Side-chain replacements in a minibinder against a phage tail terminator protein

The target is a phage tail terminator protein from Candidatus Accumulibacter.

Target sequence: MLGLEPLLRARLAEIPGLTGVYGAPDEVESGSARKVPPCLFVRWGGYHVIERAHGHKSVRVDSRWHVVLVLHNNLDPADGSPARADAATLLDAVLAKLLGWRPGSGYGPLALADEAKPPTYRAGVLRFPIAVTSQLVVSGS

Starting binder sequence: SAPLRELFPQLVSAQERQDRAARREYDRVRAAGGPEARRDMRRRIQEYRAETIAAIGIVEALRGDPELAERVEREARALRRDLAVYERMLQ

Computed backbone of the complex, before any changes:
Amino acid sequence: MLGLEPLLRARLAEIPGLTGVYGAPDEVESGSARKVPPCLFVRWGGYHVIERAHGHKSVRVDSRWHVVLVLHNNLDPADGSPARADAATLLDAVLAKLLGWRPGSGYGPLALADEAKPPTYRAGVLRFPIAVTSQLVVSGS
Amino acid sequence: SAPLRELFPQLVSAQERQDRAARREYDRVRAAGGPEARRDMRRRIQEYRAETIAAIGIVEALRGDPELAERVEREARALRRDLAVYERMLQ
Repeated sequence: MLGLEPLLRARLAEIPGLTGVYGAPDEVESGSARKVPPCLFVRWGGYHVIERAHGHKSVRVDSRWHVVLVLHNNLDPADGSPARADAATLLDAVLAKLLGWRPGSGYGPLALADEAKPPTYRAGVLRFPIAVTSQLVVSGS
Repeated sequence: SAPLRELFPQLVSAQERQDRAARREYDRVRAAGGPEARRDMRRRIQEYRAETIAAIGIVEALRGDPELAERVEREARALRRDLAVYERMLQ
């Protein structure tokens, strides 16, 4: 399940205009000094079992992943036209890379998750979370 | 279909949930909150205002899509009403 992270990061790194695409084991511990927006963070969001596959040794799971777009938005919120245009452009690029994409290695095509968190804004930083899912079969020994 | 178009239903749904949560918390703090709770609520409303402005920007970026034009204008108008409510709460 977690093997999708490097595939996601490599895919998203193709988007021009990003300073980086990071795993997010601890965004807080890294501090903001090293991760200059605009950037992406990729985090595993858990899984749920869809069905127990044929026989007793495997399950089909729907694995959830969060892709968080981080932007500086120092513009007055009332006049945010340039920053809003940048956010829409980058979000469009992220979705173009991910929706329907087949990573290979047993991971099914990516789809938007049913539920996502709203964007958040704090201290001049806008965070826009996107949630996607990929199905895979997990086998026991 | 345009990729940002796929995000539109999630964005609308997320903003509706945030608005309902914000209004409930505001009413609770207004009714029974102390000075610290009121100060925290004011900061939260300022954050909600900024988030609503960002959401308006994303929704309005879809204006060029003829299949979504009516929905985009309807949702942007709703978000701008929410924005006005937050601004009034900050008075």

All structures and outcomes here are computed rather than measured, with each effect judged by comparing predicted interfaces.

Round 1. L7K+R17Y+E51R changes two residues in the binder's first helix and one in its second. The starting design, the first parent, cannot be placed reliably on the target, so their contacts are unknown. The variant ranks lower and is dropped. Its placement is also uncertain, leaving no structural explanation.

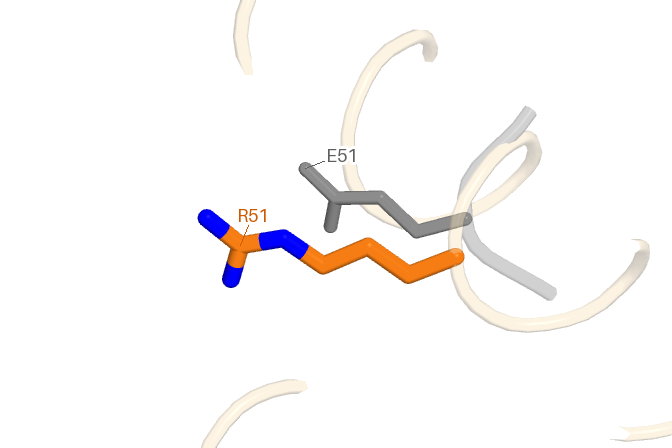
E51R, with the old binder overlaid on the new pose and no target residue near enough to draw; close-ups show old side chains gray, new ones orange and target residues blue. Each close-up shows one of several predicted models, with close polar atoms joined by dashes; only those that persist from model to model count as bonds in the text.

Round 2. I58V removes one carbon from a second-helix side chain whose contacts are likewise unknown. The result is a large predicted gain, and this variant becomes the parent. The binder now has a well-defined position, with Val58 against the target's Leu91 and Phe128. Valine probably fits this hydrophobic patch where the longer isoleucine crowds it.

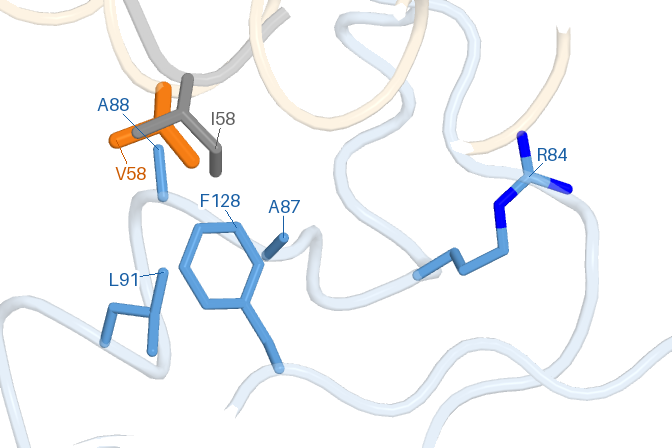
I58V beside target Arg84, Ala87, Ala88, Leu91 and Phe128.

Round 3. In A14N+A54G+R80F, first-helix Ala14 rests on the target's Pro118, second-helix Ala54 meets its Leu126, and third-helix Arg80 has no consistent partner. The variant ranks far lower and has no reliable placement. Asparagine may crowd the proline, and glycine may weaken both helix and packing, but their effects cannot be separated.

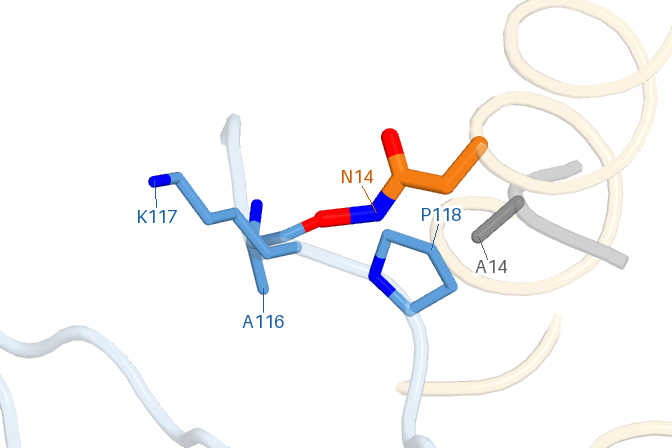
A14N with target Ala116, Lys117 and Pro118.

Round 4. A14L alone enlarges the methyl group facing target Pro118. A large predicted loss follows, and the binder's position becomes uncertain. Leucine suits both helices and nonpolar surfaces, so the likely problem is too little room beside the target's loop.

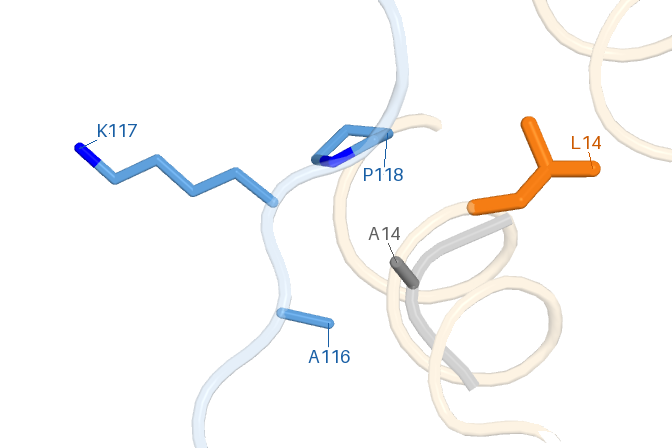
A14L overlaid on the parent's pose, near target Ala116, Lys117 and Pro118.

Round 5. R17V replaces a first-helix arginine that hydrogen-bonds to the backbone of target Ala116. This design falls far below the parent, with no dependable docking arrangement. Valine's short side chain cannot make that bond and is less suited to a helix; either could contribute.

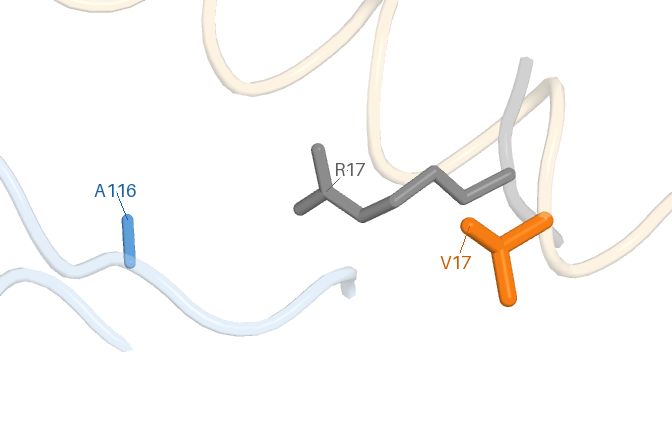
R17V and target Ala116.

Round 6. L4P+L7I+L11I alters three first-helix leucines. Leu4 lies against the target's Ala88, Leu91 and Asp92, and its backbone hydrogen-bonds to Asp92. Leu7 grazes target Leu91, Leu95, Leu112 and Phe128, while Leu11 presses on Phe128. The predicted loss is large, and the complex is no longer well defined. Proline lacks a backbone NH to donate, and isoleucine branches closer to the backbone, but no replacement is tested separately.

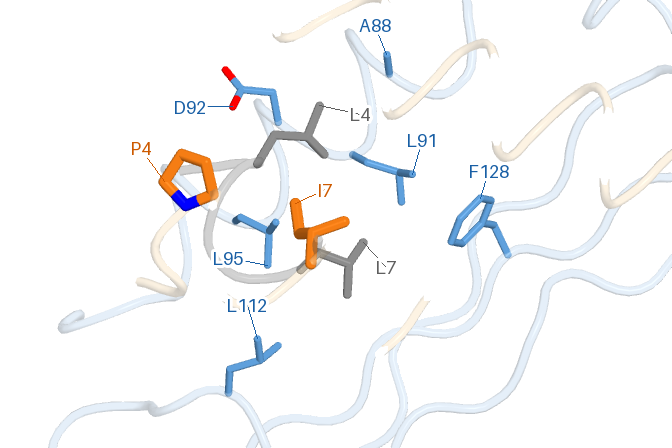
L4P and L7I overlaid on the parent's pose, with target Ala88, Leu91, Asp92, Leu95, Leu112 and Phe128.

Round 7. Q10E+E51D+R80D places an acid in each helix. Gln10 touches the target's Leu112 and Ala116 and hydrogen-bonds to its Ala113 backbone. Glu51 runs along target Pro119, Thr120 and Tyr121, bonding to the Tyr121 backbone, while Arg80 has no regular contact. The combination ranks much lower and cannot be placed with confidence. Glu10 lacks an amide donor and Asp51 may fall short of its partner, though neither explanation is isolated.

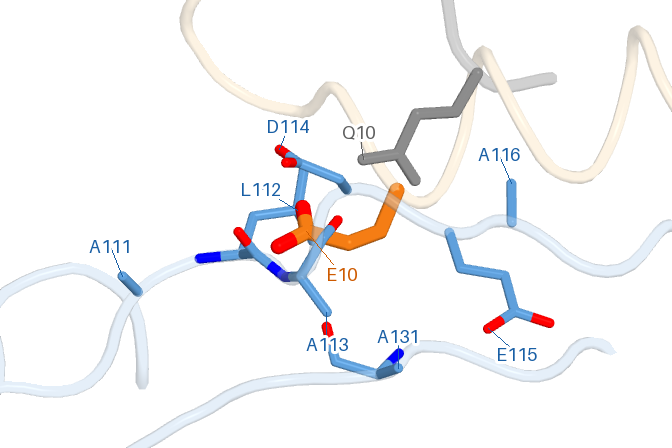
Q10E overlaid on the parent's pose, near target Ala111 through Ala116 and Ala131.

Round 8. Q10N+Q18H+A50V shortens Gln10, the partner of the target's Ala113 backbone. It also changes first-helix Gln18, which touches target Pro118, and second-helix Ala50, which touches target Tyr121. A predicted gain makes this the new parent. Asn10 keeps the hydrogen bond but gives up the contacts with Leu112 and Ala116. His18 and Val50 retain their partners, and binder Ala14 now also reaches Ala116. Histidine's ring and valine's larger surface may cover the target's rings better, but credit belongs to the set.

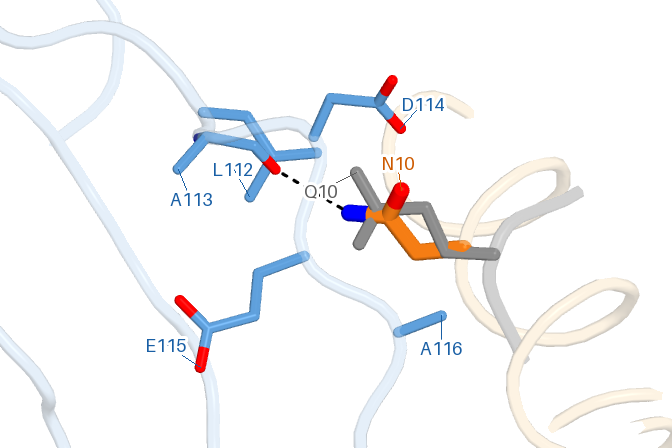
Q10N beside target Leu112 through Ala116.

Round 9. P3A replaces a proline near the start of the first helix, where it contacts the target's Leu95 and Ala96. The variant ranks far lower. Ala3 reaches only Leu95, and binder Ala14 loses touch with target Ala116. Proline's rigid ring probably both covers this helical surface and helps set the angle of the binder's helix.

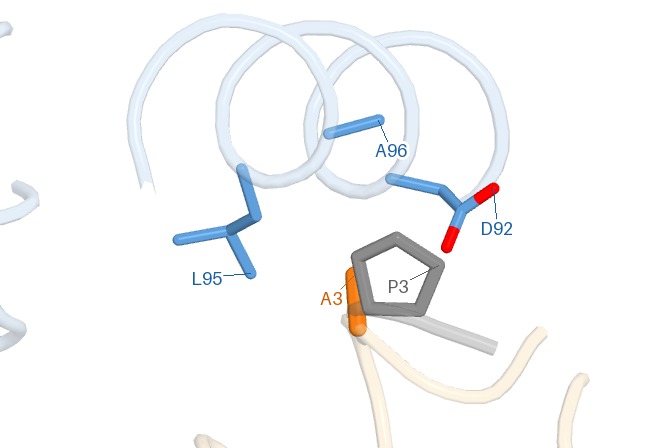
P3A with target Asp92, Leu95 and Ala96.

Round 10. I53L exchanges isomers at a second-helix position with no persistent target contact. The ranking is essentially unchanged, and the parent stays. Leu53 only brushes the target's Leu75 and Pro77, apparently too lightly to matter.

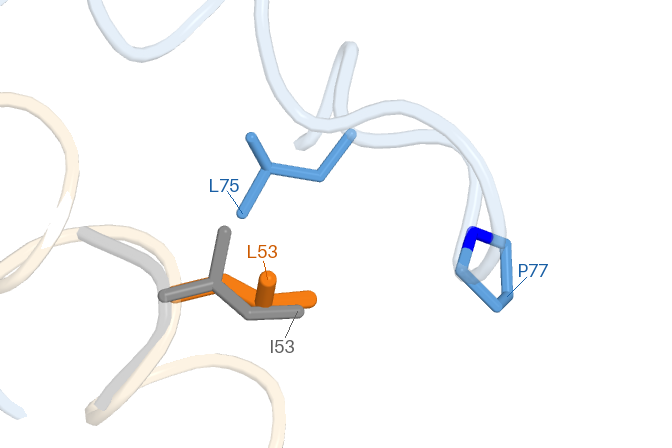
I53L near target Leu75 and Pro77.

Round 11. S1L puts a hydrophobic side chain at the binder's amino terminus, where serine has no steady partner. The outcome is a large predicted loss. Leu1 meets target Asp92, while binder Leu7 loses its contact with target Leu95. A nonpolar group is a poor match for a carboxylate and may displace the start of the helix.

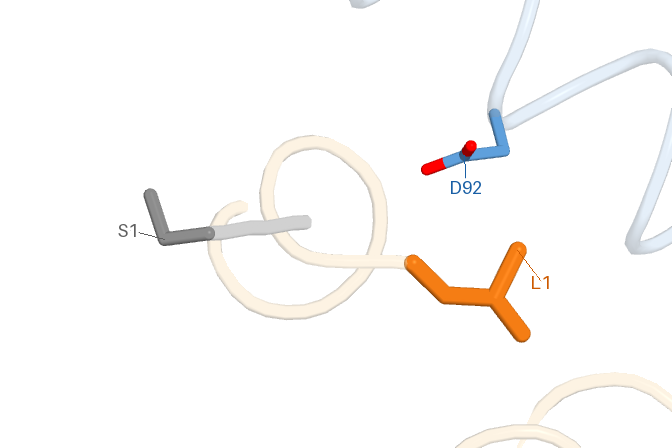
S1L and target Asp92, with the old binder overlaid on the new pose.

Round 12. E51L removes the carboxylate from the residue that follows target Pro119 through Tyr121 and bonds to the Tyr121 backbone. The design ranks much lower, and its position on the target becomes doubtful. Leucine offers nonpolar surface but cannot accept a side-chain hydrogen bond, suggesting that this bond helps locate the second helix.

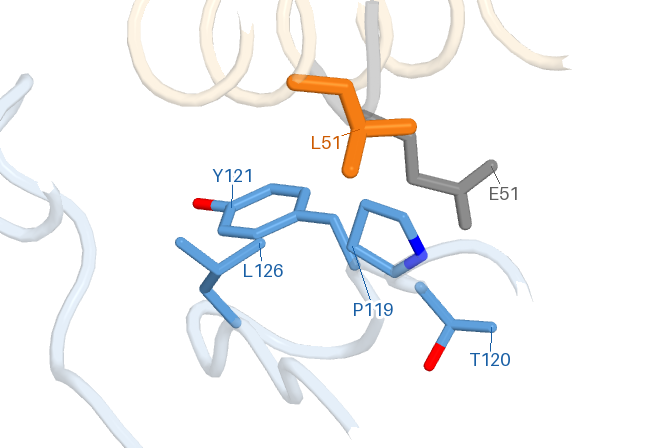
E51L with target Pro119, Thr120, Tyr121 and Leu126.

Round 13. S13R lengthens a first-helix residue that just skims target Ala116. No clear predicted gain or loss results, so the parent is retained. Arg13 lightly touches the target's Asp114 and Ala116 without forming a salt bridge. This position seems peripheral enough to accommodate either side chain.

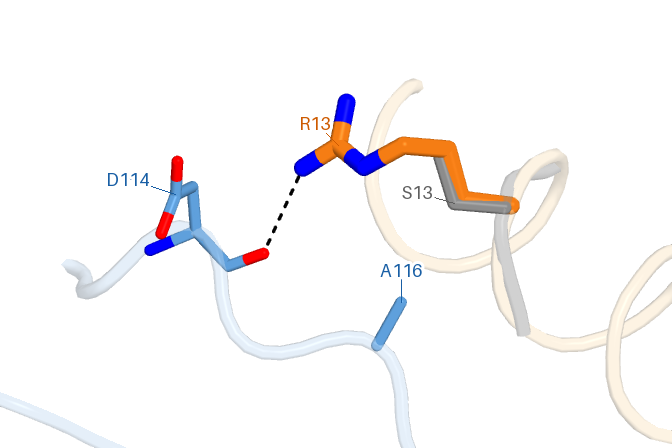
S13R near target Asp114 and Ala116.

Round 14. S1L+S13R+I45A combines two earlier replacements with a shortening of second-helix Ile45. Of the old residues, only Ser13 has even a slight contact, with target Ala116. The predicted loss is large, and no reliable complex emerges. S1L alone is costly and S13R alone is neutral, so Leu1 may suffice to explain the result; the effect of I45A remains unknown.

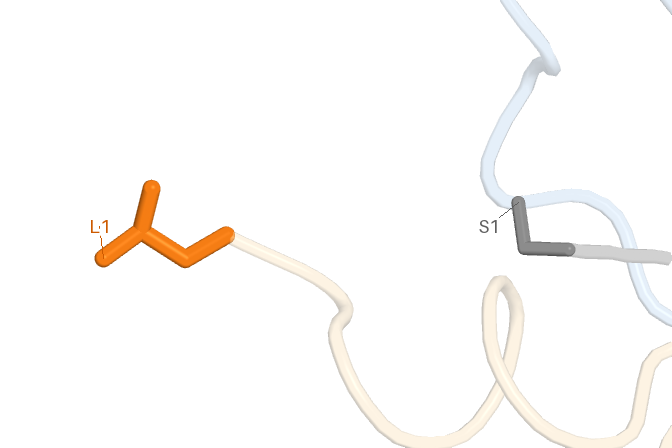
S1L overlaid on the parent's pose, with no target residue near enough to draw.

Round 15. A14W introduces an indole ring where alanine now nestles against the target's Ala116, Lys117 and Pro118. It ranks far below the parent. Trp14 keeps those partners, adds target Pro119 and Phe128, and hydrogen-bonds to the Lys117 backbone. However, binder Leu11 loses Phe128, which binder Ala54 now touches. The ring probably disturbs the surrounding fit, so extra contacts bring no benefit. Together with the asparagine and leucine variants, this points to a size limit.

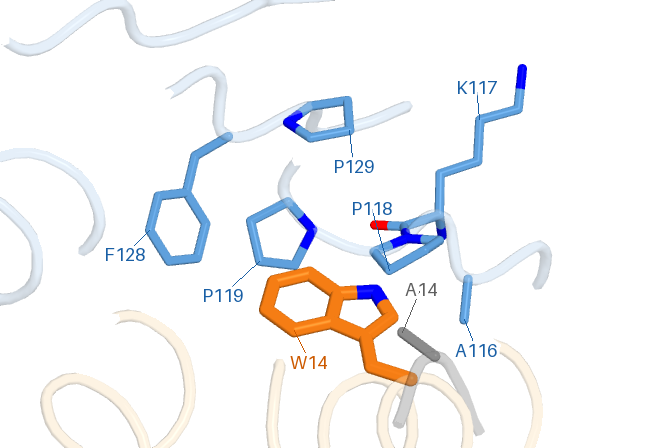
A14W with target Ala116 through Pro119, Phe128 and Pro129.

Round 16. E51I substitutes a branched hydrophobic residue for the glutamate bonded to the target's Tyr121 backbone. A large predicted loss results. Ile51 still lies along Pro119, Thr120 and Tyr121, but the hydrogen bond is gone. Binder Leu7, Ala14 and Ala54 also lose contact with target Leu112, Ala116 and Leu126, respectively. As with leucine, packing alone seems unable to hold the helices in register.

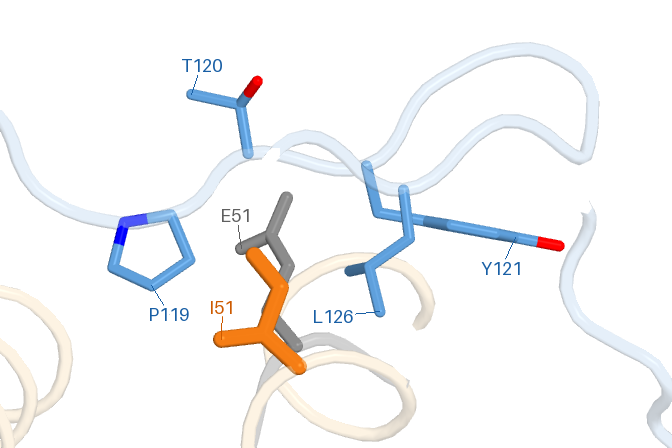
E51I with target Pro119, Thr120, Tyr121 and Leu126.

The best design is the parent from round 8, carrying Q10N+Q18H+A50V+I58V. It ranks far above the start and has a confidently predicted interface.

Final binder sequence: SAPLRELFPNLVSAQERHDRAARREYDRVRAAGGPEARRDMRRRIQEYRVETIAAIGVVEALRGDPELAERVEREARALRRDLAVYERMLQ

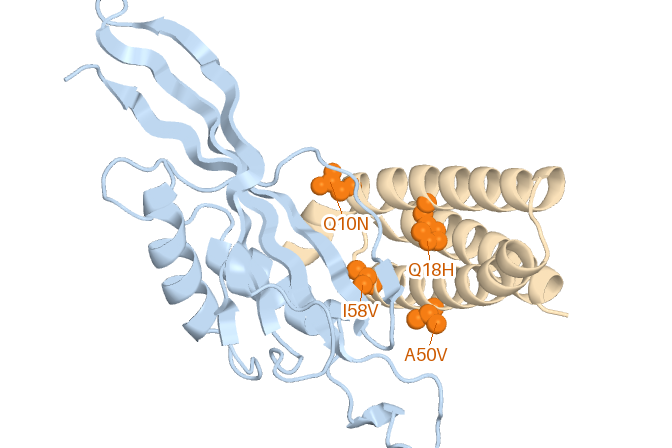
The final complex, with the target pale blue, the binder pale orange and side chains that differ from the start as orange spheres.

The predictions favor closely fitted nonpolar side chains over the target's hydrophobic surface. Binder Pro3, Leu4 and Leu7 cover the target helix from Ala88 to Ala96, Leu11 meets Phe128, and Ala54 meets Leu126. The clearest single preference is valine over isoleucine at binder position 58, against target Ala87, Leu91 and Phe128.

Along the target's stretch from Ala113 to Tyr121, the predictions favor polar side chains that reach its backbone: binder Asn10 to Ala113, Arg17 to Ala116 and Glu51 to Tyr121. Binder position 14 does best as a small alanine. His18 against target Pro118 and Val50 against target Tyr121 are supported only jointly with Asn10. Binder Glu47 forms a salt bridge with target Arg122, while binder Arg44 brings a like charge close to it; neither is tested.

Binder positions 13 and 53 tolerate the replacements tried. The predictions argue against bulk at position 14, leucine at position 1, removal of Pro3, and hydrophobic replacements for the backbone-bonding Arg17 and Glu51.